The target was a ferredoxin from Cyanobacteriota, a member of a family of small iron–sulfur proteins that carry electrons.

Target sequence: MPTIKFVKEDAEVTAADGANLRQKAIDNGVDIYTFTGKMMNCGGYGQCALCVVEIAEGLENLSPRTAVEEKKLKKRPSNCRLACQTLVNGPISVVTKPKKKK

The starting design was a helical minibinder of 93 residues: SNEREARAKRAFRELFNRFEKVFDEKMERGEKMSDDEAVELFFKLIEEMKKENPGERAMNDFMEEFNKLSLDEKENVALEMLDIVEDRWEERQ

The two are predicted to dock like this:
């Protein structure tokens, strides 16, 4: 079973293949949203692109990027994903709330 | 709790709409908004909204949550708002 490591939270969770990254974070008490994200997000239905995470390791173990991700993540590094659009099929390391300012 | 959350989000949406309007007007003039200008505008708009409707539930619910943030975190909200309006402006070009 794949392991999801949340780097900032120093937490590790196991997930079945195909687990939704956003849902696993929520179910395990990992807060993926900034204040702005909490105020503007629409409950994870994919309508607002505010669940951005950076994949430090294991990017190849994830479902392919969706059309929504391709559009919304154009200005982000290529190892960023929308947690709500991401299925986990192998071990990964995740950085929540990646800084955009640079 | 759901009603409070919804009210806080409504106040935040109004703040965002006012912020985007000022940002868009600046972009129409061929200008750019700096990080410092964004932070200044953000706090200015919060103060204006507080004065326009003192005691409004939505604004109070928003301020209650917002005031849990440190100053650095509050400024980061403004900078995230700037990023969002910049992205939205570019999508409309």
């Amino acid at each position: 079973m794949p392991t999801i490591k949340f780097v900032k939270e120093d937490a590790e969770v196991t997930a079945a293949d195909g687990a939704n990254l956003r849902q696993k974070a929520i179910d395990n008490g990992v807060d993926i949203y900034t204040f702005t994200g909490k105020m503007m997000n629409c409950g994870g239905y994919g309508q607002c692109a505010l669940c951005v995470v950076e994949i430090a390791e294991g990017l190849e173990n994830l479902s392919p990027r969706t059309a929504v991700e391709e559009k919304k993540l154009k200005k982000r590094p290529s190892n960023c994903r929308l947690a709500c659009q991401t299925l986990v099929n192998g071990p990964i390391s995740v950085v929540t709330k990646p800084k955009k300012k640079k | 709790s759901n009603e409070r959350e919804a009210r806080a989000k409504r106040a935040f949406r109004e703040l965002f709409n006012r912020f985007e309007k000022v940002f868009d007007e600046k972009m129409e003039r061929g200008e750019k908004m700096s990080d410092d200008e964004a932070v200044e505008l953000f706090f200015k708009l919060i103060e204006e909204m507080k004065k326009e409707n003192p005691g409004e539930r939505a604004m109070n619910d928003f301020m209650e949550e917002f005031n849990k943030l440190s100053l650095d975190e509050k400024e980061n909200v403004a900078l995230e708002m700037l990023d969002i309006v910049e992205d939205r402006w570019e999508e409309r070009q």

The site included a short target helix carrying the hydrophobic F35, M39 and M40, with the hydroxyls of T34 and T36 alongside. Nearby lay a lysine-rich stretch from K71 to K75 and a tail of lysines from K99 to K102. The starting binder faced this site with helices 1, 3 and 4.

All structures and binding effects described here were inferred by computation, not observed. Each variant was built on the running best and compared with it, and replacements always refer to the binder.

## Variant 1

E80S+D87Q scored level with the starting design, which remained the running best. On binder helix 4, E80 had hydrogen-bonded to target T34 and T36, while the shorter serine kept only the T36 bond. Q87 gained a hydrogen bond to the backbone of target K72, and binder I84 shifted from target M40 to L50. Gains and losses may have cancelled.

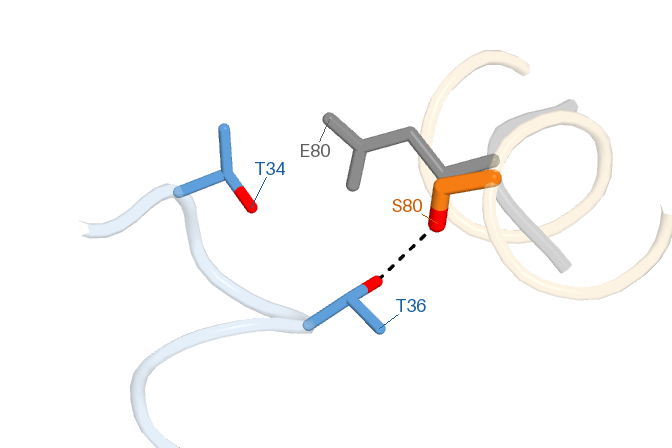
E80S beside target T34 and T36, with the old side chain gray, the new one orange and target residues blue. In every panel, a dashed line is a polar contact in that particular model; the text counts only contacts that most of the models share.

## Variant 2

A8V+K32E scored above the start and became the running best. Valine offered a larger nonpolar surface to target M39, which the alanine on helix 1 had already touched. Loop position 32 made no lasting contact, though swapping a positive charge for a negative one plausibly suited this lysine-rich target. Elsewhere, binder D72 and D87 formed salt bridges with target K99 and K72, and binder K9 hydrogen-bonded to target N41. Neither replacement could be credited alone.

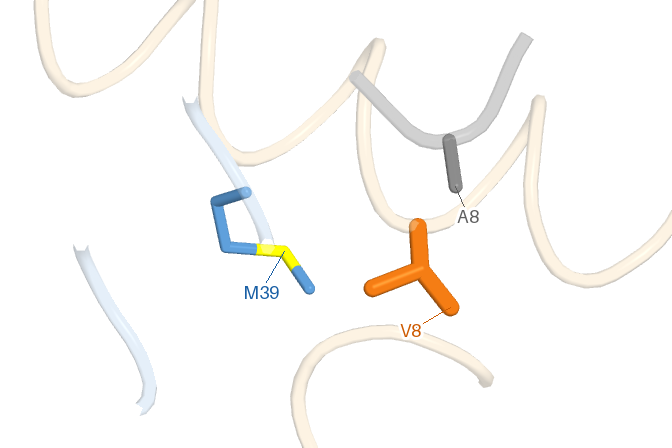
A8V next to target M39.

## Variant 3

With N76Q+L82H, the modelled interaction got stronger, and both replacements were carried forward. N76, on helix 4, had only grazed the target. Glutamine, one methylene longer, lay against target K99 and K100 and hydrogen-bonded to the K100 backbone. Position 82 stayed off the interface, so the added reach at 76 was the likelier explanation.

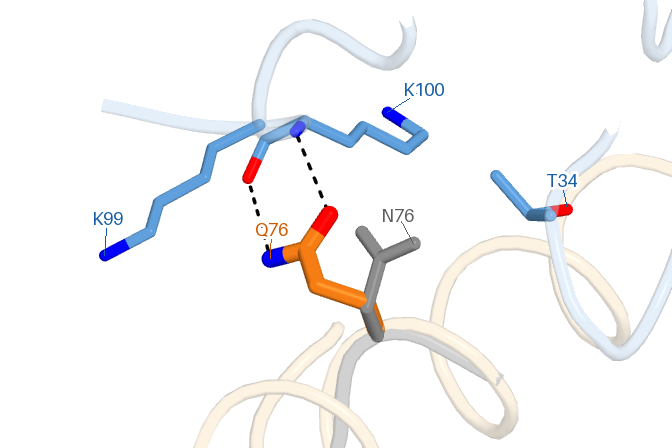
N76Q among target T34, K99 and K100.

## Variant 4

F16L+Q76E was expected to leave affinity about unchanged and was not adopted. L16, on helix 1, settled against target M40, which phenylalanine had been only brushing, while binder I84 lost target L50. E76 reproduced glutamine's contacts with the target tail, suggesting that a side chain of the same length could serve even when charged.

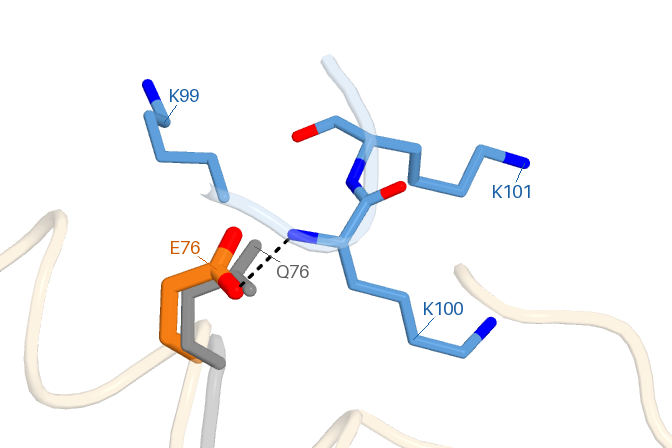
Q76E with target K99, K100 and K101.

## Variant 5

K9Y+E80T scored far below the running best. Tyrosine on helix 1 still touched target M39 but gave up lysine's hydrogen bond to target N41. T80 rested against target T36 without bonding to either threonine. Since the serine variant had kept the T36 bond and held level, losing that bond was a plausible cause, although Y9 may have contributed.

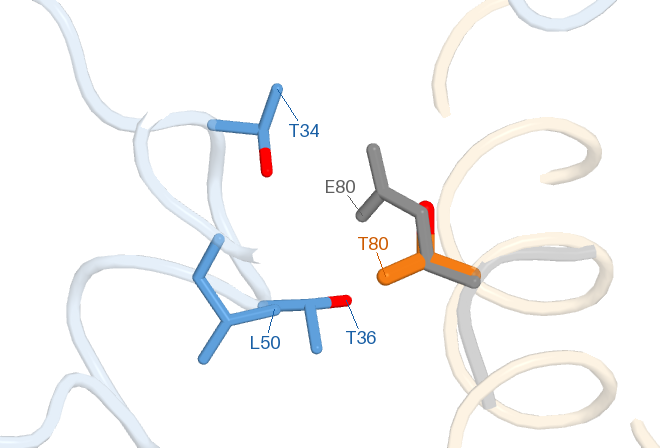
E80T near target T34, T36 and L50.

## Variant 6

E80R+I84Y was expected to reduce affinity sharply. R80 traded both threonine hydrogen bonds for one to the backbone of target P98, and brought its positive charge close to target R76, where repulsion was likely. One helical turn along, the bulkier Y84 kept target M40 but touched C48 instead of L50. Binder K9 also lost its bond to target N41.

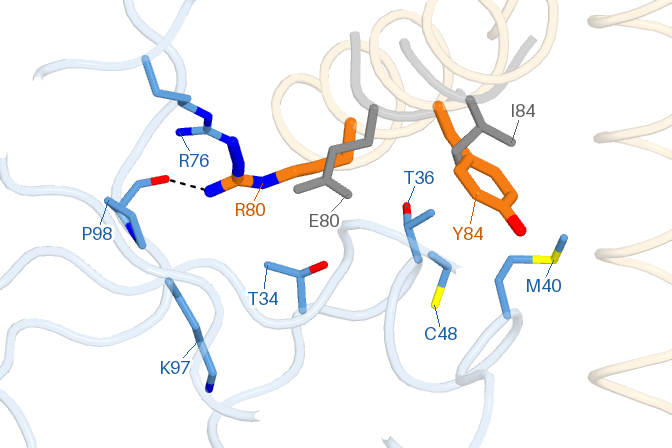
E80R+I84Y with target T34, T36, M40, C48, R76, K97 and P98.

## Variant 7

The modelled interaction held steady with K9R+E90V, so the running best stayed. R9 exchanged lysine's contacts with target M39 and N41 for a hydrogen bond to the target K38 backbone. V90, near the end of helix 4, could not maintain glutamate's salt bridge to target K74. Neither that bridge nor the N41 bond appeared essential.

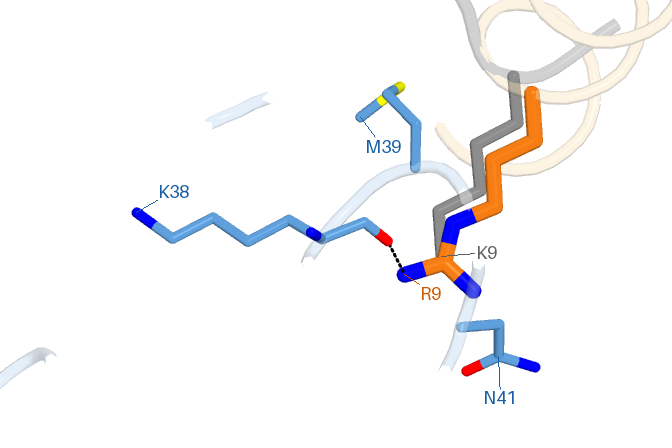
K9R beside target K38, M39 and N41.

## Variant 8

Q76D+R88K scored far below the running best. No reliable bound arrangement emerged, so the new contacts could not be read. R88 had made no lasting contact and lysine preserved its charge, which pointed toward position 76. Aspartate is shorter than glutamine or glutamate and may have failed to reach the target tail, although the equally short asparagine had allowed a bound arrangement.

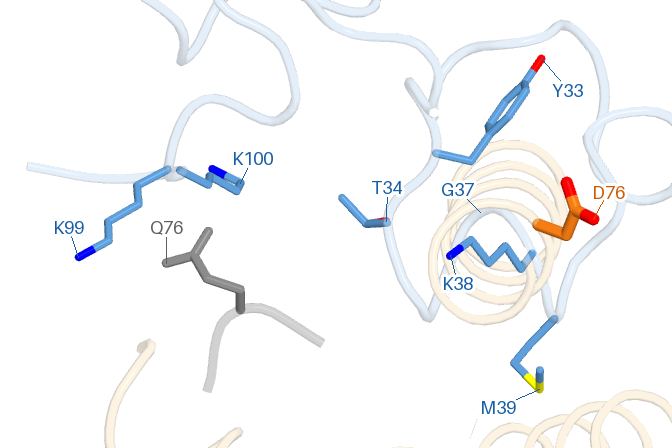
Q76D laid onto the earlier design's pose, with target Y33, T34, G37, K38, M39, K99 and K100.

## Variant 9

Q76G+E86A was predicted to reduce affinity greatly, and the binder's placement was again uncertain. Glycine removed the side chain that had met target K99 and K100, and it also tends to destabilize helices. Alanine removed the acid that had paired with target K75. Either change to helix 4 could have been responsible.

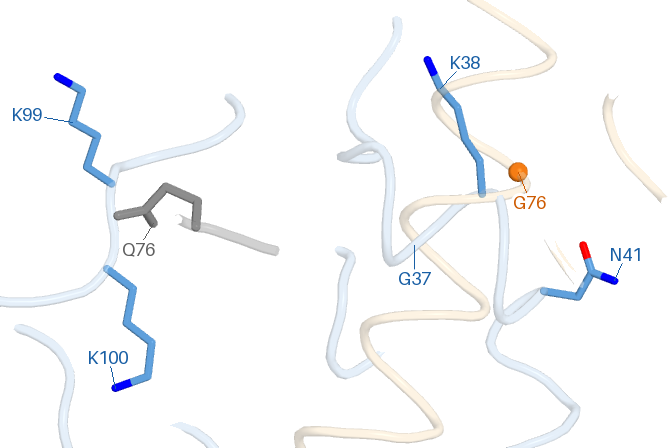
Q76G laid onto the earlier design's pose, with target G37, K38, N41, K99 and K100.

## Variant 10

R29N+P54E scored about the same as the running best and was set aside. Position 29 on helix 1 and position 54 in a loop made no persistent target contact before or after. Binder K9 lost its hydrogen bond to target N41 without evident cost.

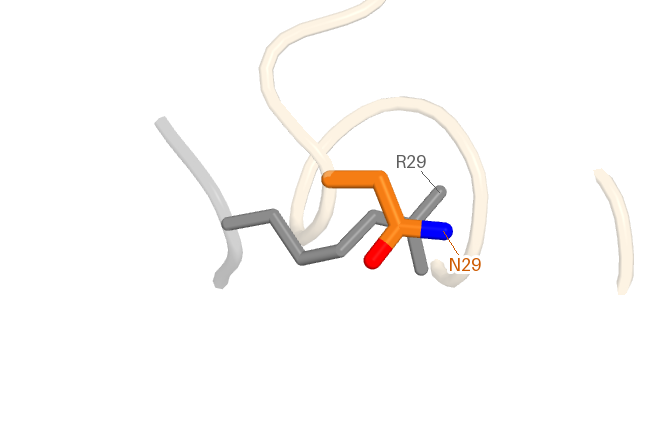
R29N, with no target residue close enough to be drawn.

## Variant 11

Under Q76R+I84T, the modelled interaction became much weaker, with no dependable binding geometry. Arginine introduced a positive charge where glutamine had met target K99 and K100. Threonine put a smaller, polar group where isoleucine had covered target M40 and L50. Repulsion and lost hydrophobic contact were both reasonable, but unconfirmed, explanations.

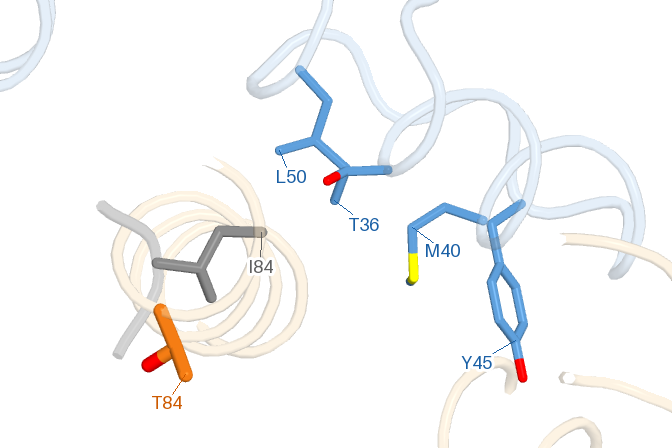
I84T near target T36, M40, Y45 and L50.

## Variant 12

D35T+E65T left the expected affinity much as it was, and neither replacement was kept. On helix 2, D35 had skimmed target K101, whereas threonine lay against K102. On helix 3, T65 made fuller contact with target F35 than glutamate had. These added contacts brought no net predicted benefit.

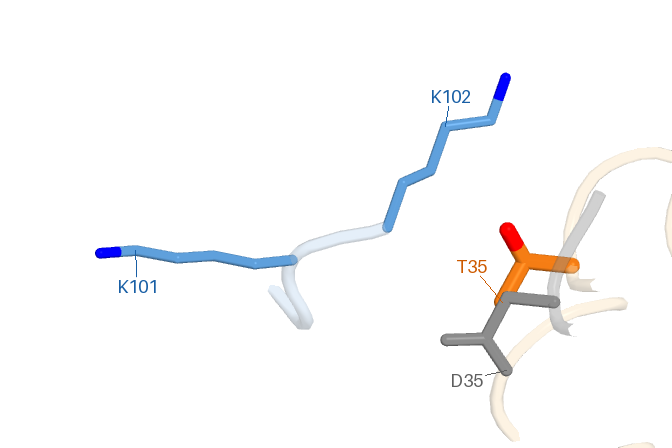
D35T with target K101 and K102.

## Variant 13

F16L+I46V was expected to enhance affinity and became the running best. As in variant 4, leucine sat against target M40 more consistently than phenylalanine, and binder I84 lost target L50. Position 46, on helix 2, did not touch the target. The contacts did not explain the differing outcomes: V46 may have helped indirectly, or E76 may earlier have masked a benefit from leucine.

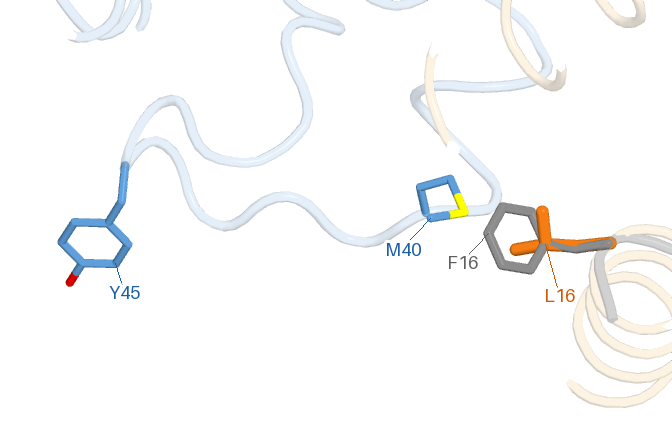
F16L beside target M40 and Y45.

## Variant 14

F12N+F66W scored far below the new running best. F12, on helix 1, had spanned target F35, T36, M39 and M40, but the small, polar asparagine reached only M39. On helix 3, the larger W66 scarcely met target F35, which phenylalanine had lain against. A new contact between binder M81 and target T36 evidently did not compensate for the lost hydrophobic cover.

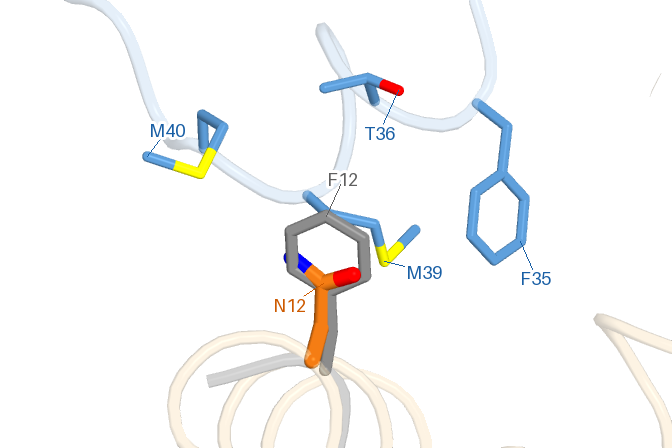
F12N facing target F35, T36, M39 and M40.

## Variant 15

P54E+N60D made no appreciable difference to the modelled interaction and was not carried forward. Both positions, in a loop and on helix 3, remained clear of the target. Extra negative charge was therefore not automatically useful, even against so many lysines.

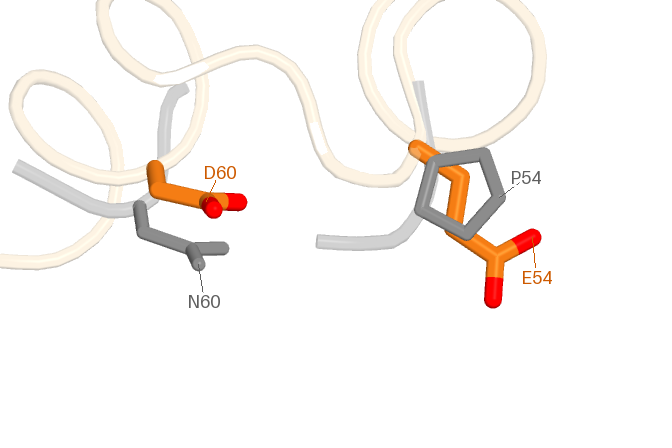
P54E+N60D, with no target residue close enough to be drawn.

## Variant 16

The modelled interaction weakened greatly with L69R+L79N. R69, in the loop before helix 4, still touched target F35, but placed a charge beside that nonpolar ring. N79 lost leucine's contact with target K100, and binder Q76 lost its hold on K99 and K100 as well. L79 may have helped position the tail, since a lysine's long hydrocarbon stem can rest against a hydrophobic neighbour.

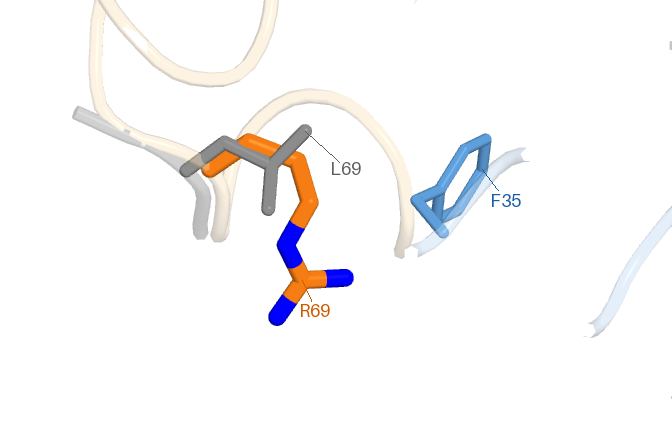
L69R next to target F35.

## Variant 17

F12L+D35W was expected to reduce affinity substantially. L12 kept target F35, M39 and M40 but lost T36, and binder F66 came away from target F35. W35 spread along target K100 to K102, extending aspartate's contact with K102 but removing a negative charge. The result suggested that hydrophobicity alone was insufficient at position 12, though the tryptophan could also have been costly.

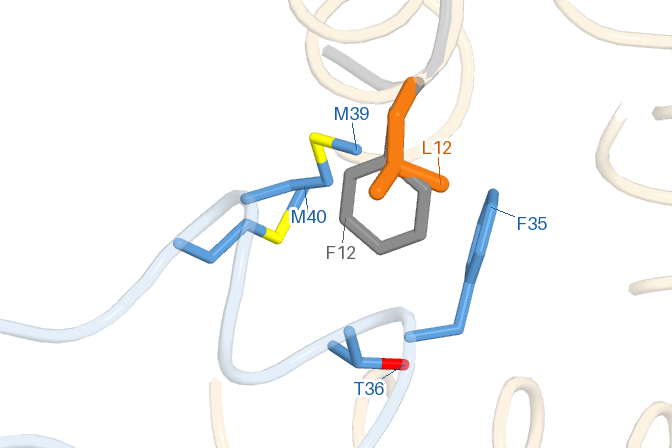
F12L with target F35, T36, M39 and M40.

## Variant 18

F12T+E80T fell far below the running best in score. T12 touched only target M39 and M40, and T80 again formed no hydrogen bond to target T34 or T36. Binder F66 lost target F35, and binder I84 lost target M40. Shrinking these central side chains appeared to loosen the packing around them too.

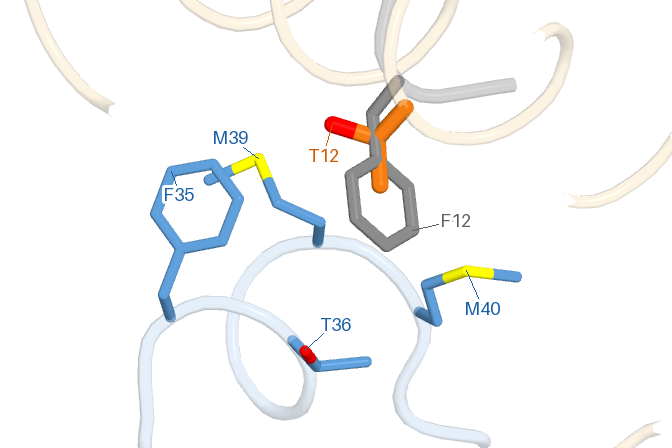
F12T opposite target F35, T36, M39 and M40.

## Variant 19

L16F+D83N scored below the running best and was not kept. Restoring phenylalanine removed the steady contact with target M40, although binder I84 regained target L50. On helix 4, N83 still touched target K100 but, being neutral, lost aspartate's salt bridge. The decline fitted a preference for L16, for D83, or for both.

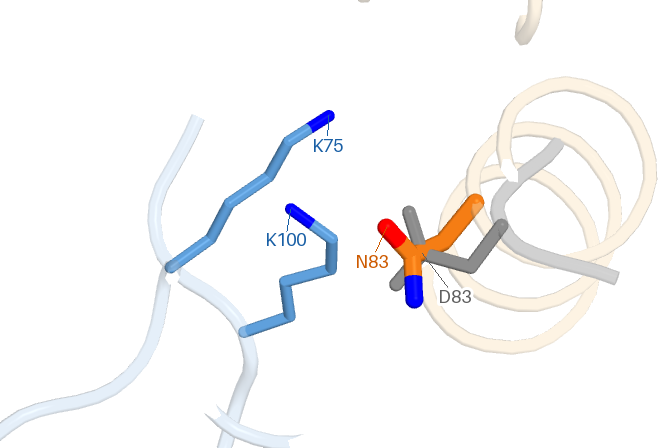
D83N near target K75 and K100.

## The overall best

The best design was variant 13, which carried A8V+F16L+K32E+I46V+N76Q+L82H. It scored far above the start, and its interface was predicted with confidence.

Final sequence: SNEREARVKRAFRELLNRFEKVFDEKMERGEEMSDDEAVELFFKLVEEMKKENPGERAMNDFMEEFNKLSLDEKEQVALEMHDIVEDRWEERQ

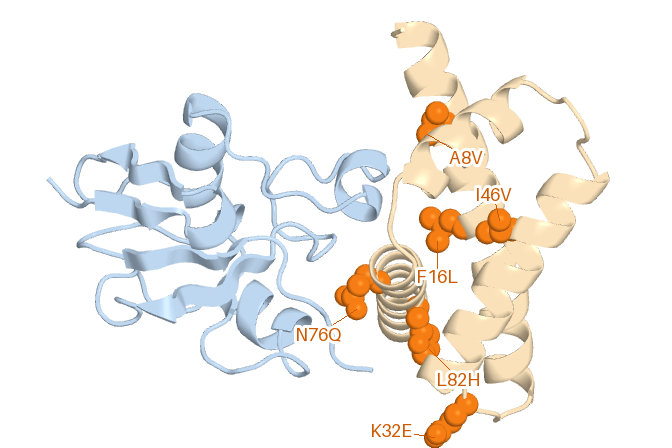
The final complex, with the target pale blue, the binder pale orange and the side chains that differ from the start shown as orange spheres.

## What the target wants

The predictions favored a close-fitting hydrophobic surface over target F35, M39 and M40. Binder F12 sat at its centre, with V8 against M39, L16 and I84 against M40, and F62, F66, L69 and V77 around F35. Beside this patch they favored a hydrogen bond from binder position 80 to target T36, best supplied by glutamate, which also reached T34.

For the target tail, they favored glutamine at binder position 76, with glutamate apparently tolerated, and leucine at 79. Acids along helix 4 complemented the lysines: binder D72 paired with target K99, D83 with K100, E86 with K75, D87 with K72, and E91 with K71 and K72.

The predictions argued against smaller side chains at binder position 12, threonine or arginine at 80, and aspartate, glycine or arginine at 76. Variants with tyrosine or threonine at 84, or with charged or polar residues at 69 and 79, also fared poorly. Because every variant paired its replacements, these preferences remained inferences, best supported where the same position recurred with different partners.